The binder covered a patch of the target, a DUF5659 domain-containing protein from the Olavius algarvensis spirochete endosymbiont, where tyrosine-rich helices meet a short strand. All structures and binding effects described here were predicted; none were measured.

Target sequence: MEPIQTDSIQEHSIRTSDFYEAAYYLSEGIPPEEITCRHLNKNIICDFYFDPRQIGSHQFNYHSSQAIVNLLAFRRSYAEVLTCANQAKREYRKGQKSASYGE

Starting binder, a 78-residue minibinder: SEETIRLMEIFVELLEEEEEEEEEEEEEEEEEEVEELAKRNLELLKNGIPITLPTRKHRKRLKEIMKELLEEARKANQ

Predicted complex (target, then binder):
């Protein structure tokens, strides 16, 4: 019945483009498995992918407004998420530039 | 107190740093939830450092409310 898993992590991972959600998971010691980028209008959006087995109840807590964090610790994790996102965006832009010139 | 104001400033700064996307917003019946979240976070910040994280749908309006509360706190602290 269930689909046969031969797919990428992206299809069976918890995905979010919400930096707060990603920073929450990171603050709980759960790093993203993968970060990808895509165009949306004139913006580049970063998607963070997490292993659902590591996430546990954190996803539910976040989306039900029950995720309580230390503000200063969260700020650090948010800064790390921004750093990761900016790096991913730089790599994405390099790939687009190369594709544009036929590289 | 000055510590509470500083923590509120940090929280507001985090809300302002959020990258904005152009999406249609589902407005509306979330106002009660956002107001409750703002009250909850104000009380948490008065008693310590913990906050309840806002989801994406709440952050824009929460930012506005927290800025108002911060201004009120600054006036009361004078």
């Amino acid at each position: 019945m269930e689909p046969i898993q031969t797919d990428s992590i992206q299809e069976h991972s918890i995905r979010t483009s919400d930096f707060y959600e990603a920073a929450y998971y990171l603050s709980e010691g759960i790093p993203p498995e993968e970060i990808t980028c895509r165009h949306l209008n004139k913006n580049i959006i970063c998607d963070f992918y997490f292993d659902p087995r590591q996430i546990g109840s954190h996803q539910f807590n976040y989306h039900s407004s029950q995720a309580i964090v230390n503000l200063l610790a969260f700020r650090r994790s948010y800064a790390e998420v921004l750093t990761c996102a900016n790096q991913a965006k730089r790599e994405y832009r390099k790939g687009q530039k190369s594709a544009s010139y036929g590289e | 107190s000055e510590e509470t104001i500083r923590l509120m400033e940090i929280f507001v700064e985090l809300l302002e740093e959020e990258e904005e996307e152009e999406e249609e917003e589902e407005e509306e019946e979330e106002e009660e939830e956002v107001e409750e979240l703002a009250k909850r976070n104000l009380e948490l910040l008065k008693n310590g450092i913990p906050i309840t994280l806002p989801t994406r749908k709440h952050r824009k309006r929460l930012k506005e409310i927290m800025k108002e509360l911060l201004e009120e706190a600054r006036k009361a602290n004078q």

At the start, the binder's first helix lay against target Leu71, Phe74, Arg75 and Tyr78. Binder residues 49 to 53 ran alongside target residues 67 to 71, joined by backbone hydrogen bonds, and the binder's third helix met target Ser17, Asp18, Tyr20 and Tyr62.

## Design 1: Ile49Val, Thr55Ile, Glu68Ile

With Ile49Val, Thr55Ile and Glu68Ile, the binder was predicted to bind less tightly. Its pose shifted. Position 55 had rested on target Tyr62 and His63, but as isoleucine it took over much of binder Leu53's site, among target Tyr20, Tyr62, Ala67, Val69 and Phe74. Position 49 lost its backbone bond to target Leu71, while position 68 made no steady contact before or after. A second hydrophobic residue competing for that site may have pulled the strand out of register.

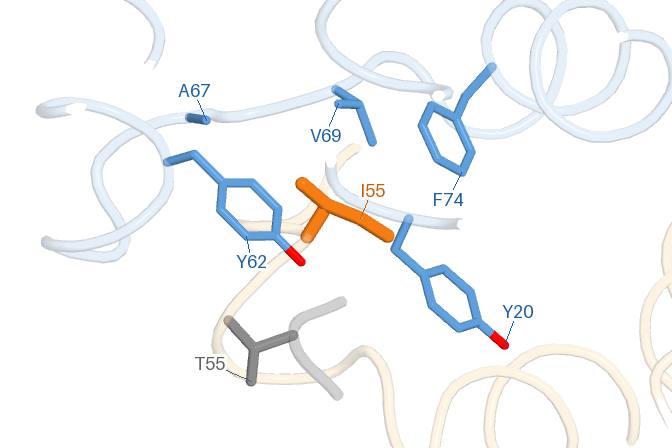
Thr55Ile with the old binder laid onto the new pose, showing the old side chain in gray, the new in orange, and target Tyr20, Tyr62, Ala67, Val69 and Phe74 in blue. Here and below, any dashes link polar atoms that lie close in one sampled model; the text follows the consensus of the predictions, so the two can differ.

## Design 2: Leu45Ile

Carrying Leu45Ile, the binder was impaired in predicted binding. Leu45, in the second helix, had only grazed target Leu71, and isoleucine made no steady contact, although binder Pro50 now met target Asn70. These small changes explain little; isoleucine's branch near the backbone may have suited the helix less well.

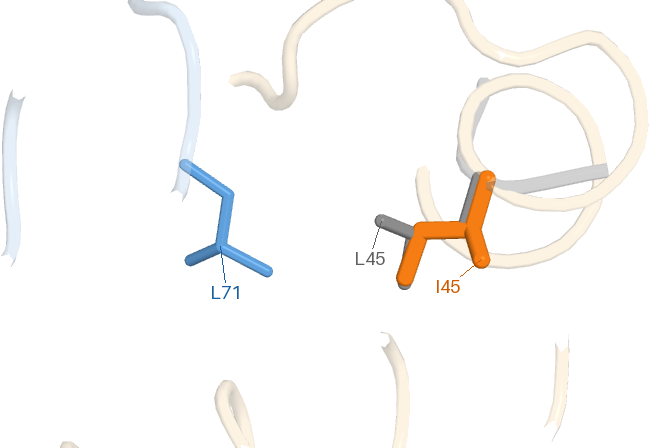
Leu45Ile beside target Leu71.

## Design 3: Thr52Val

With Thr52Val, the modelled complex seemed more tightly bound, and this became the running best. Both residues packed against target Ser65 from the binder's strand. Elsewhere, binder Ile10 gained target Leu72 and binder Leu14 lost target Arg75. Valine swaps a hydroxyl for a methyl while keeping a strand-friendly shape, which may have suited a spot where threonine made no hydrogen bond to the target.

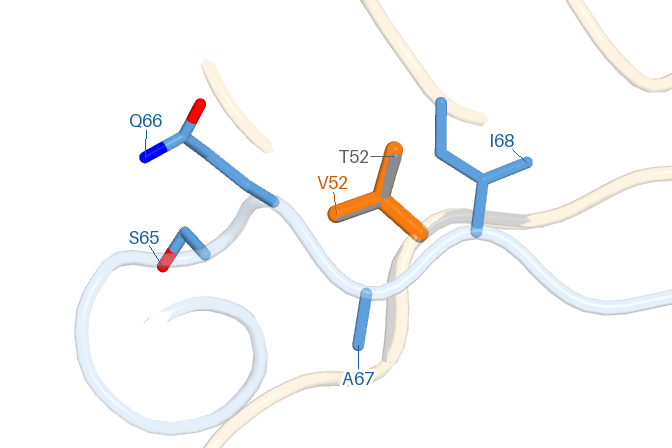
Thr52Val with target Ser65, Gln66, Ala67 and Ile68.

## Design 4: Leu14Met, Glu24Asp, Pro54Lys

Set against the running best, the Leu14Met, Glu24Asp and Pro54Lys variant was far inferior in predicted binding. In the first helix, methionine kept leucine's contacts with target Phe74 and Tyr78 but traded packing on Tyr20 for Arg75. Lys54 gained a hydrogen bond to target Ser65, yet lost proline's packing on Tyr20, which binder Leu53 also let go. Loop position 24 stayed off the target. Looser packing around Tyr20, perhaps from losing the rigid proline, is a plausible cause.

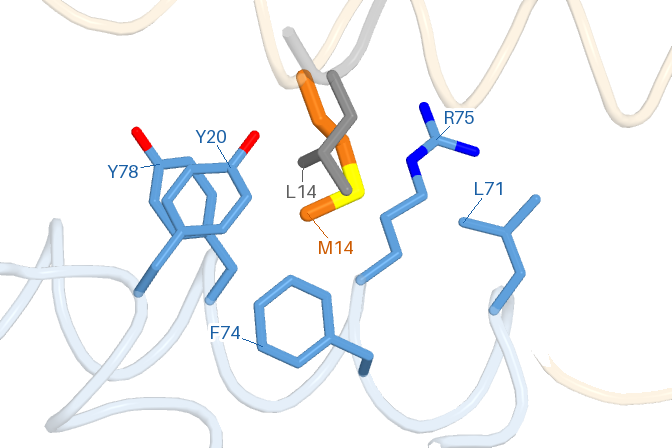
Leu14Met among target Tyr20, Leu71, Phe74, Arg75 and Tyr78.

## Design 5: Glu18Ile, Leu53Ile, Arg56Ala

The Glu18Ile, Leu53Ile and Arg56Ala variant was a weaker predicted binder than the running best. Ile53 kept all of leucine's contacts, but loop position 18 came away from target Tyr20. Alanine, in the third helix, gave up arginine's hydrogen bonds to target Ser17 and scarcely reached target Asp18. Binder Pro54 also lost its backbone bond to target Tyr62. The missing polar contacts may have mattered, though no substitution was isolated.

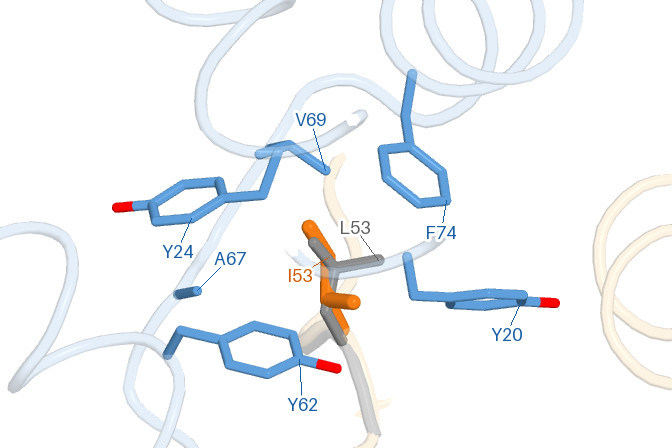
Leu53Ile among target Tyr20, Tyr24, Tyr62, Ala67, Val69 and Phe74.

## Design 6: Leu14Asp

The computed effect of Leu14Asp on binding was negative. Aspartate kept the backbone bond to target Tyr20 and formed a salt bridge with target Arg75, but leucine's packing against Tyr20, Phe74 and Tyr78 disappeared. The new charge pair apparently could not repay the lost hydrophobic contact with those rings.

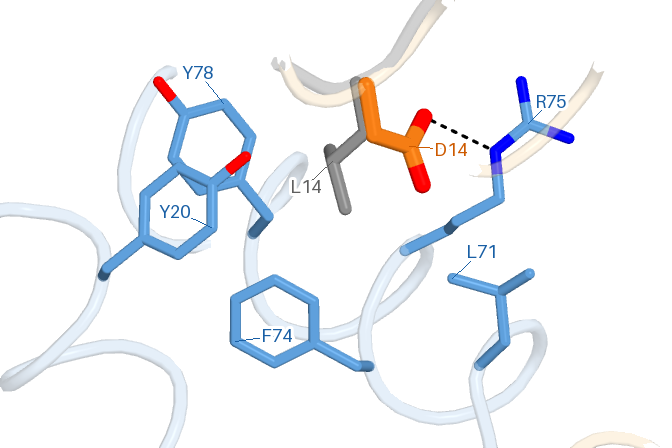
Leu14Asp near target Tyr20, Phe74, Arg75 and Tyr78.

## Design 7: Ile49Val

With Ile49Val alone, the binder was predicted to bind more tightly, and the substitution joined Val52 in the running best. Like isoleucine, valine packed on target Asn70 and bonded to the backbone of Leu71, while binder Arg40 lost a hydrogen bond to target Ser65. The contacts do not explain the gain, but it suggests that design 1 suffered from its other substitutions or their combination.

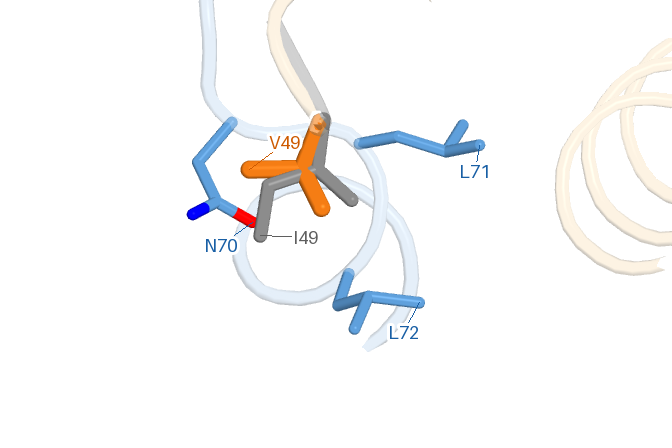
Ile49Val beside target Asn70, Leu71 and Leu72.

## Design 8: Glu18Asp

Carrying Glu18Asp, the binder was essentially unchanged in predicted binding, so Glu18 stayed. Glutamate had brushed target Tyr20 and Tyr78, whereas aspartate packed against Tyr20. This loop position seemed to accept either length of acidic side chain.

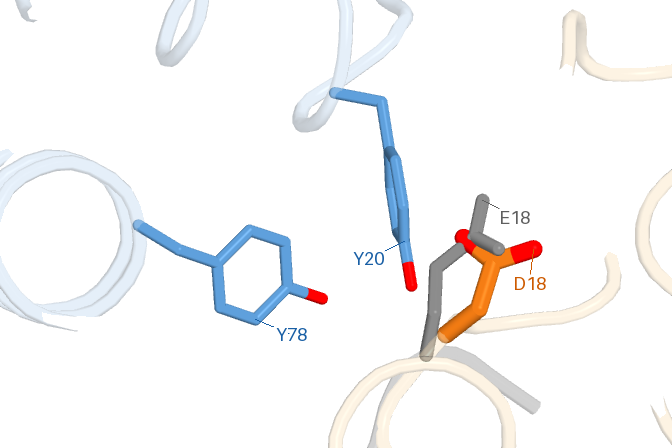
Glu18Asp near target Tyr20 and Tyr78.

## Design 9: Glu23Gly, Pro50His, Thr55Leu

With Glu23Gly, Pro50His and Thr55Leu, the modelled complex seemed more tightly bound, and all three entered the running best. Proline had only skimmed target Ile68, Val69 and Asn70; histidine packed against them, although binder Val49 lost its packing on Asn70. Leu55 stayed on target Tyr62 and His63, where threonine had been, and loop position 23 remained off the interface. Fuller coverage of the target's strand may have helped, but the credit cannot be divided.

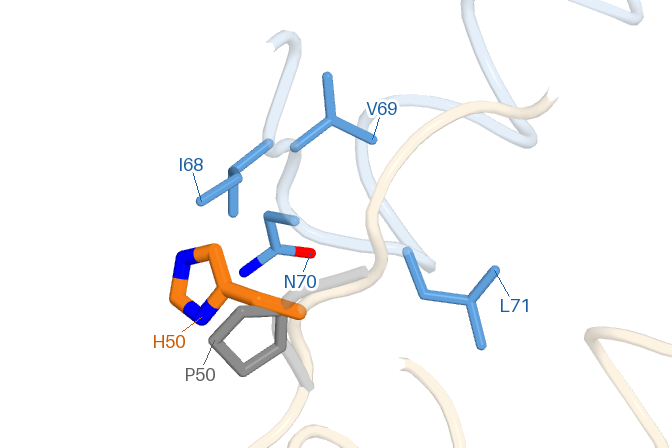
Pro50His along target Ile68, Val69, Asn70 and Leu71.

## Design 10: Leu7Tyr, Ile51Tyr, Leu53Tyr

Compared with the running best, the Leu7Tyr, Ile51Tyr and Leu53Tyr variant had far inferior predicted binding. Position 7, in the first helix, still touched target Leu71, but the pose shifted. Tyr51 left target Val69 and Leu71 for Gln66 and Ile68, and Tyr53 abandoned leucine's aromatic pocket for target Ser65. Both lost their backbone bonds to the target's strand. The rings were probably too bulky for the original arrangement.

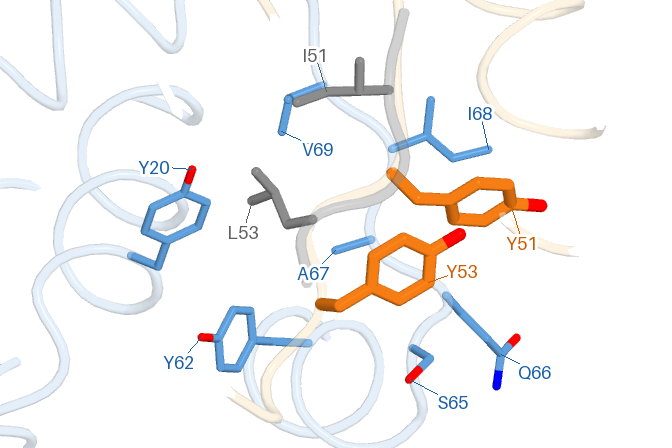
Leu53Tyr and Ile51Tyr with target Tyr20, Tyr62 and Ser65 through Val69.

## Design 11: Ala76Arg

The Ala76Arg variant was about the same as the running best in predicted binding and was not kept. Neither residue made steady contact from the far end of the third helix, so the added charge presumably had little to act on.

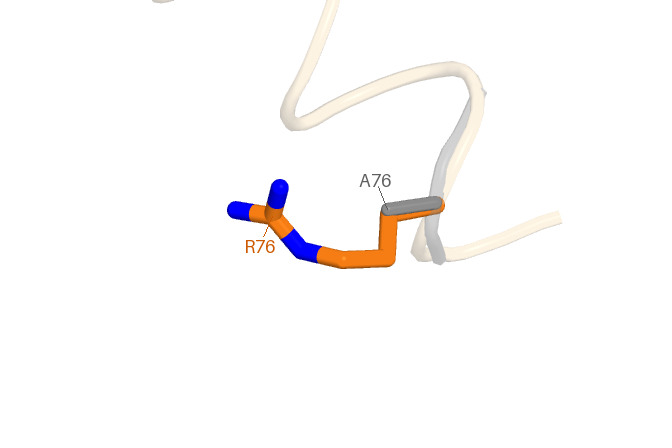
Ala76Arg, with no target residue close enough to be drawn.

## Design 12: Val52Tyr, Leu53Ile, Leu55Gln

The computed effect of Val52Tyr, Leu53Ile and Leu55Gln was roughly neutral, and the running best stood. Tyr52 packed on target Gln66 and Ile68, where valine had made only glancing contacts. Ile53 again preserved leucine's contacts. Gln55 lost packing on target Tyr62 but hydrogen-bonded to Ser65 and the backbone of His63. Each change may have been tolerated, or gains and losses may have cancelled.

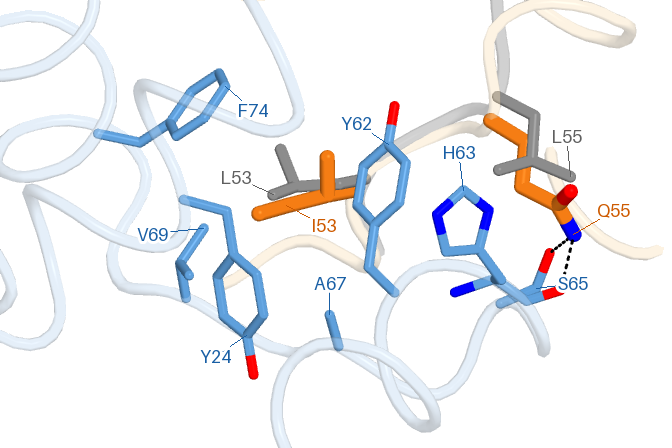
Leu53Ile and Leu55Gln with target Tyr24, Tyr62, His63, Ser65, Val69 and Phe74.

## Design 13: Phe11Ala, Leu53Gln, Pro54Met

With Phe11Ala, Leu53Gln and Pro54Met, the binder was predicted to bind far less tightly. It could not be placed reliably, so its new contacts are unknown. Previously, Phe11 had covered target Leu71, Leu53 had filled the aromatic pocket, and Pro54 had rested on target Tyr20. Shrinking the first, making the second polar and loosening the third probably removed too much support at once.

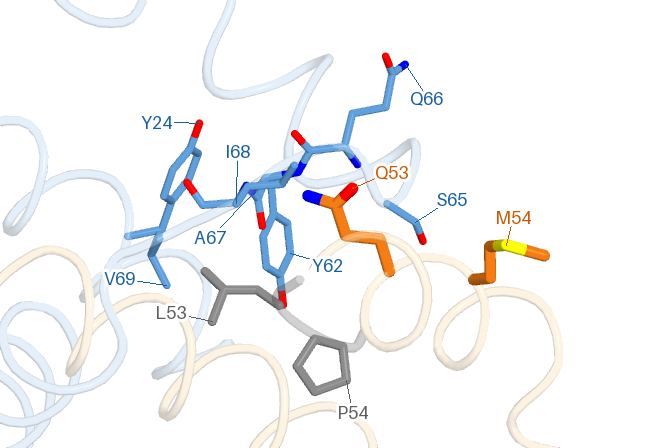
Leu53Gln and Pro54Met laid onto the earlier design's pose, near target Tyr24, Tyr62, Ala67 and Val69.

## Design 14: Glu18Asp

Carrying Glu18Asp, now on the newer running best, the binder was again about unchanged in predicted binding. Both side chains packed against target Tyr20 with the same charge, and Glu18 was retained.

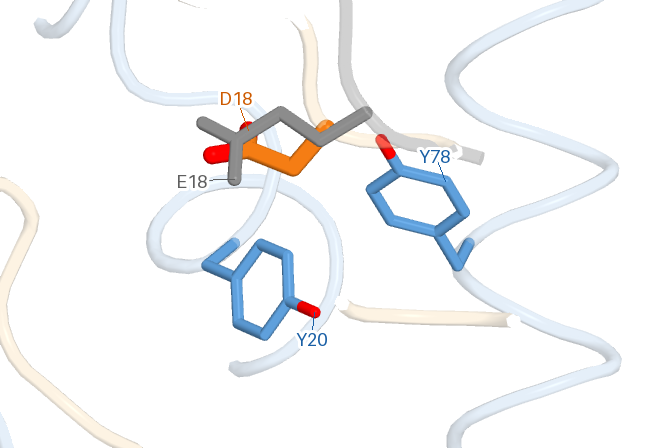
Glu18Asp beside target Tyr20 and Tyr78.

## Design 15: Leu15Ile, Glu18Leu, Ile51Leu

With Leu15Ile, Glu18Leu and Ile51Leu, the modelled complex seemed more loosely bound. Position 15, which had grazed target Tyr20 from the first helix, now made a backbone hydrogen bond to it. Leu18 added target Phe19 and Tyr78 to glutamate's contact with Tyr20, and Leu51 kept isoleucine's contacts with target Val69 and Leu71. These contacts do not account for the decline, though leucine's weaker preference for strands might have contributed at 51.

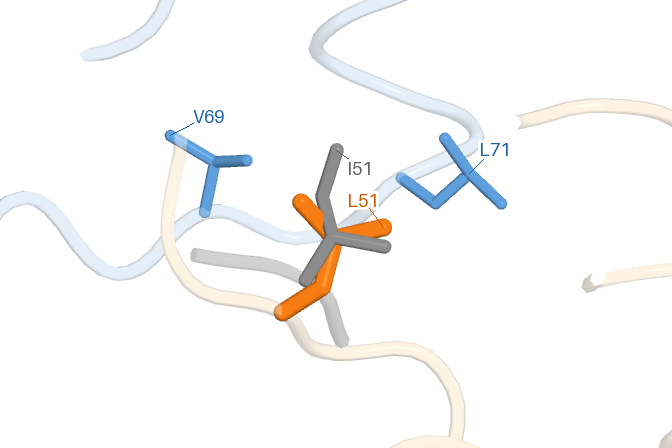
Ile51Leu against target Val69 and Leu71.

## Design 16: Glu19Asp, Val49Ala, Ile51Met

The Glu19Asp, Val49Ala and Ile51Met variant was practically indistinguishable from the running best in predicted binding and was not adopted. Loop position 19 stayed clear of the target. Ala49 kept the backbone bond to target Leu71 and added one to Asn70. Met51 held on to target Val69 but lost packing on Leu71, which binder Leu45 now touched. The preserved backbone pairing may explain the tolerance.

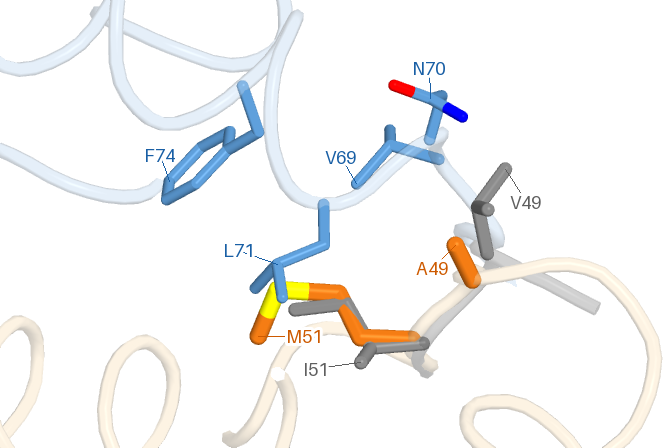
Ile51Met and Val49Ala with target Val69, Asn70, Leu71 and Phe74.

## The final design

The overall best was design 9, carrying Glu23Gly, Ile49Val, Pro50His, Thr52Val and Thr55Leu. Its predicted binding was far better than that of the start, and its interface was modelled with confidence.

Final binder: SEETIRLMEIFVELLEEEEEEEGEEEEEEEEEEVEELAKRNLELLKNGVHIVLPLRKHRKRLKEIMKELLEEARKANQ

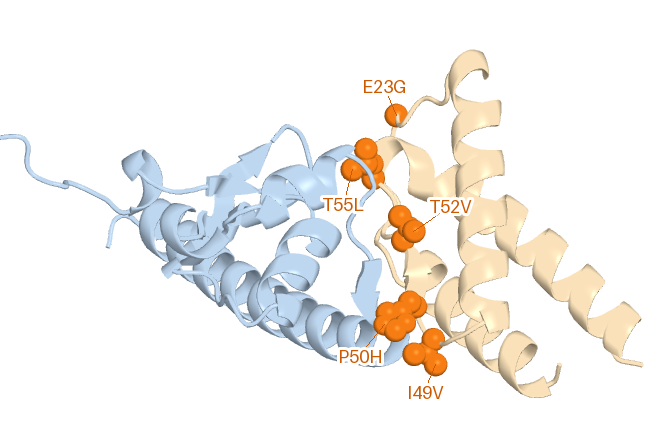
The whole final complex, with the target in pale blue, the binder in pale orange and side chains that differ from the start as orange spheres.

## What this target wants

The predictions favored a binder whose residues 49, 51 and 53 paired by backbone with target Leu71, Val69 and Ala67. Position 53 suited leucine, or apparently isoleucine, in the pocket lined by target Tyr20, Tyr24, Tyr62 and Phe74. Valine was favored at 49 and 52, and the best design had Ile51, with His50 covering the target's strand and Leu55 against Tyr62 and His63.

Around that strand, the predictions favored keeping hydrophobic residues at binder positions 7, 10 and 11 over target Leu71, leucine at 14 against the aromatic rings, and proline at 54 on Tyr20. Binder Arg56 and Arg59 supplied polar contacts around target Ser17 and Asp18, and either acidic residue served at binder position 18.

The predictions disfavored aspartate at 14 and isoleucine at 45. Tyrosine at 51 or 53, glutamine at 53, isoleucine at 55, hydrophobic residues at 18, and replacing Pro54 or Arg56 are also suspect, although each was tested only alongside other substitutions.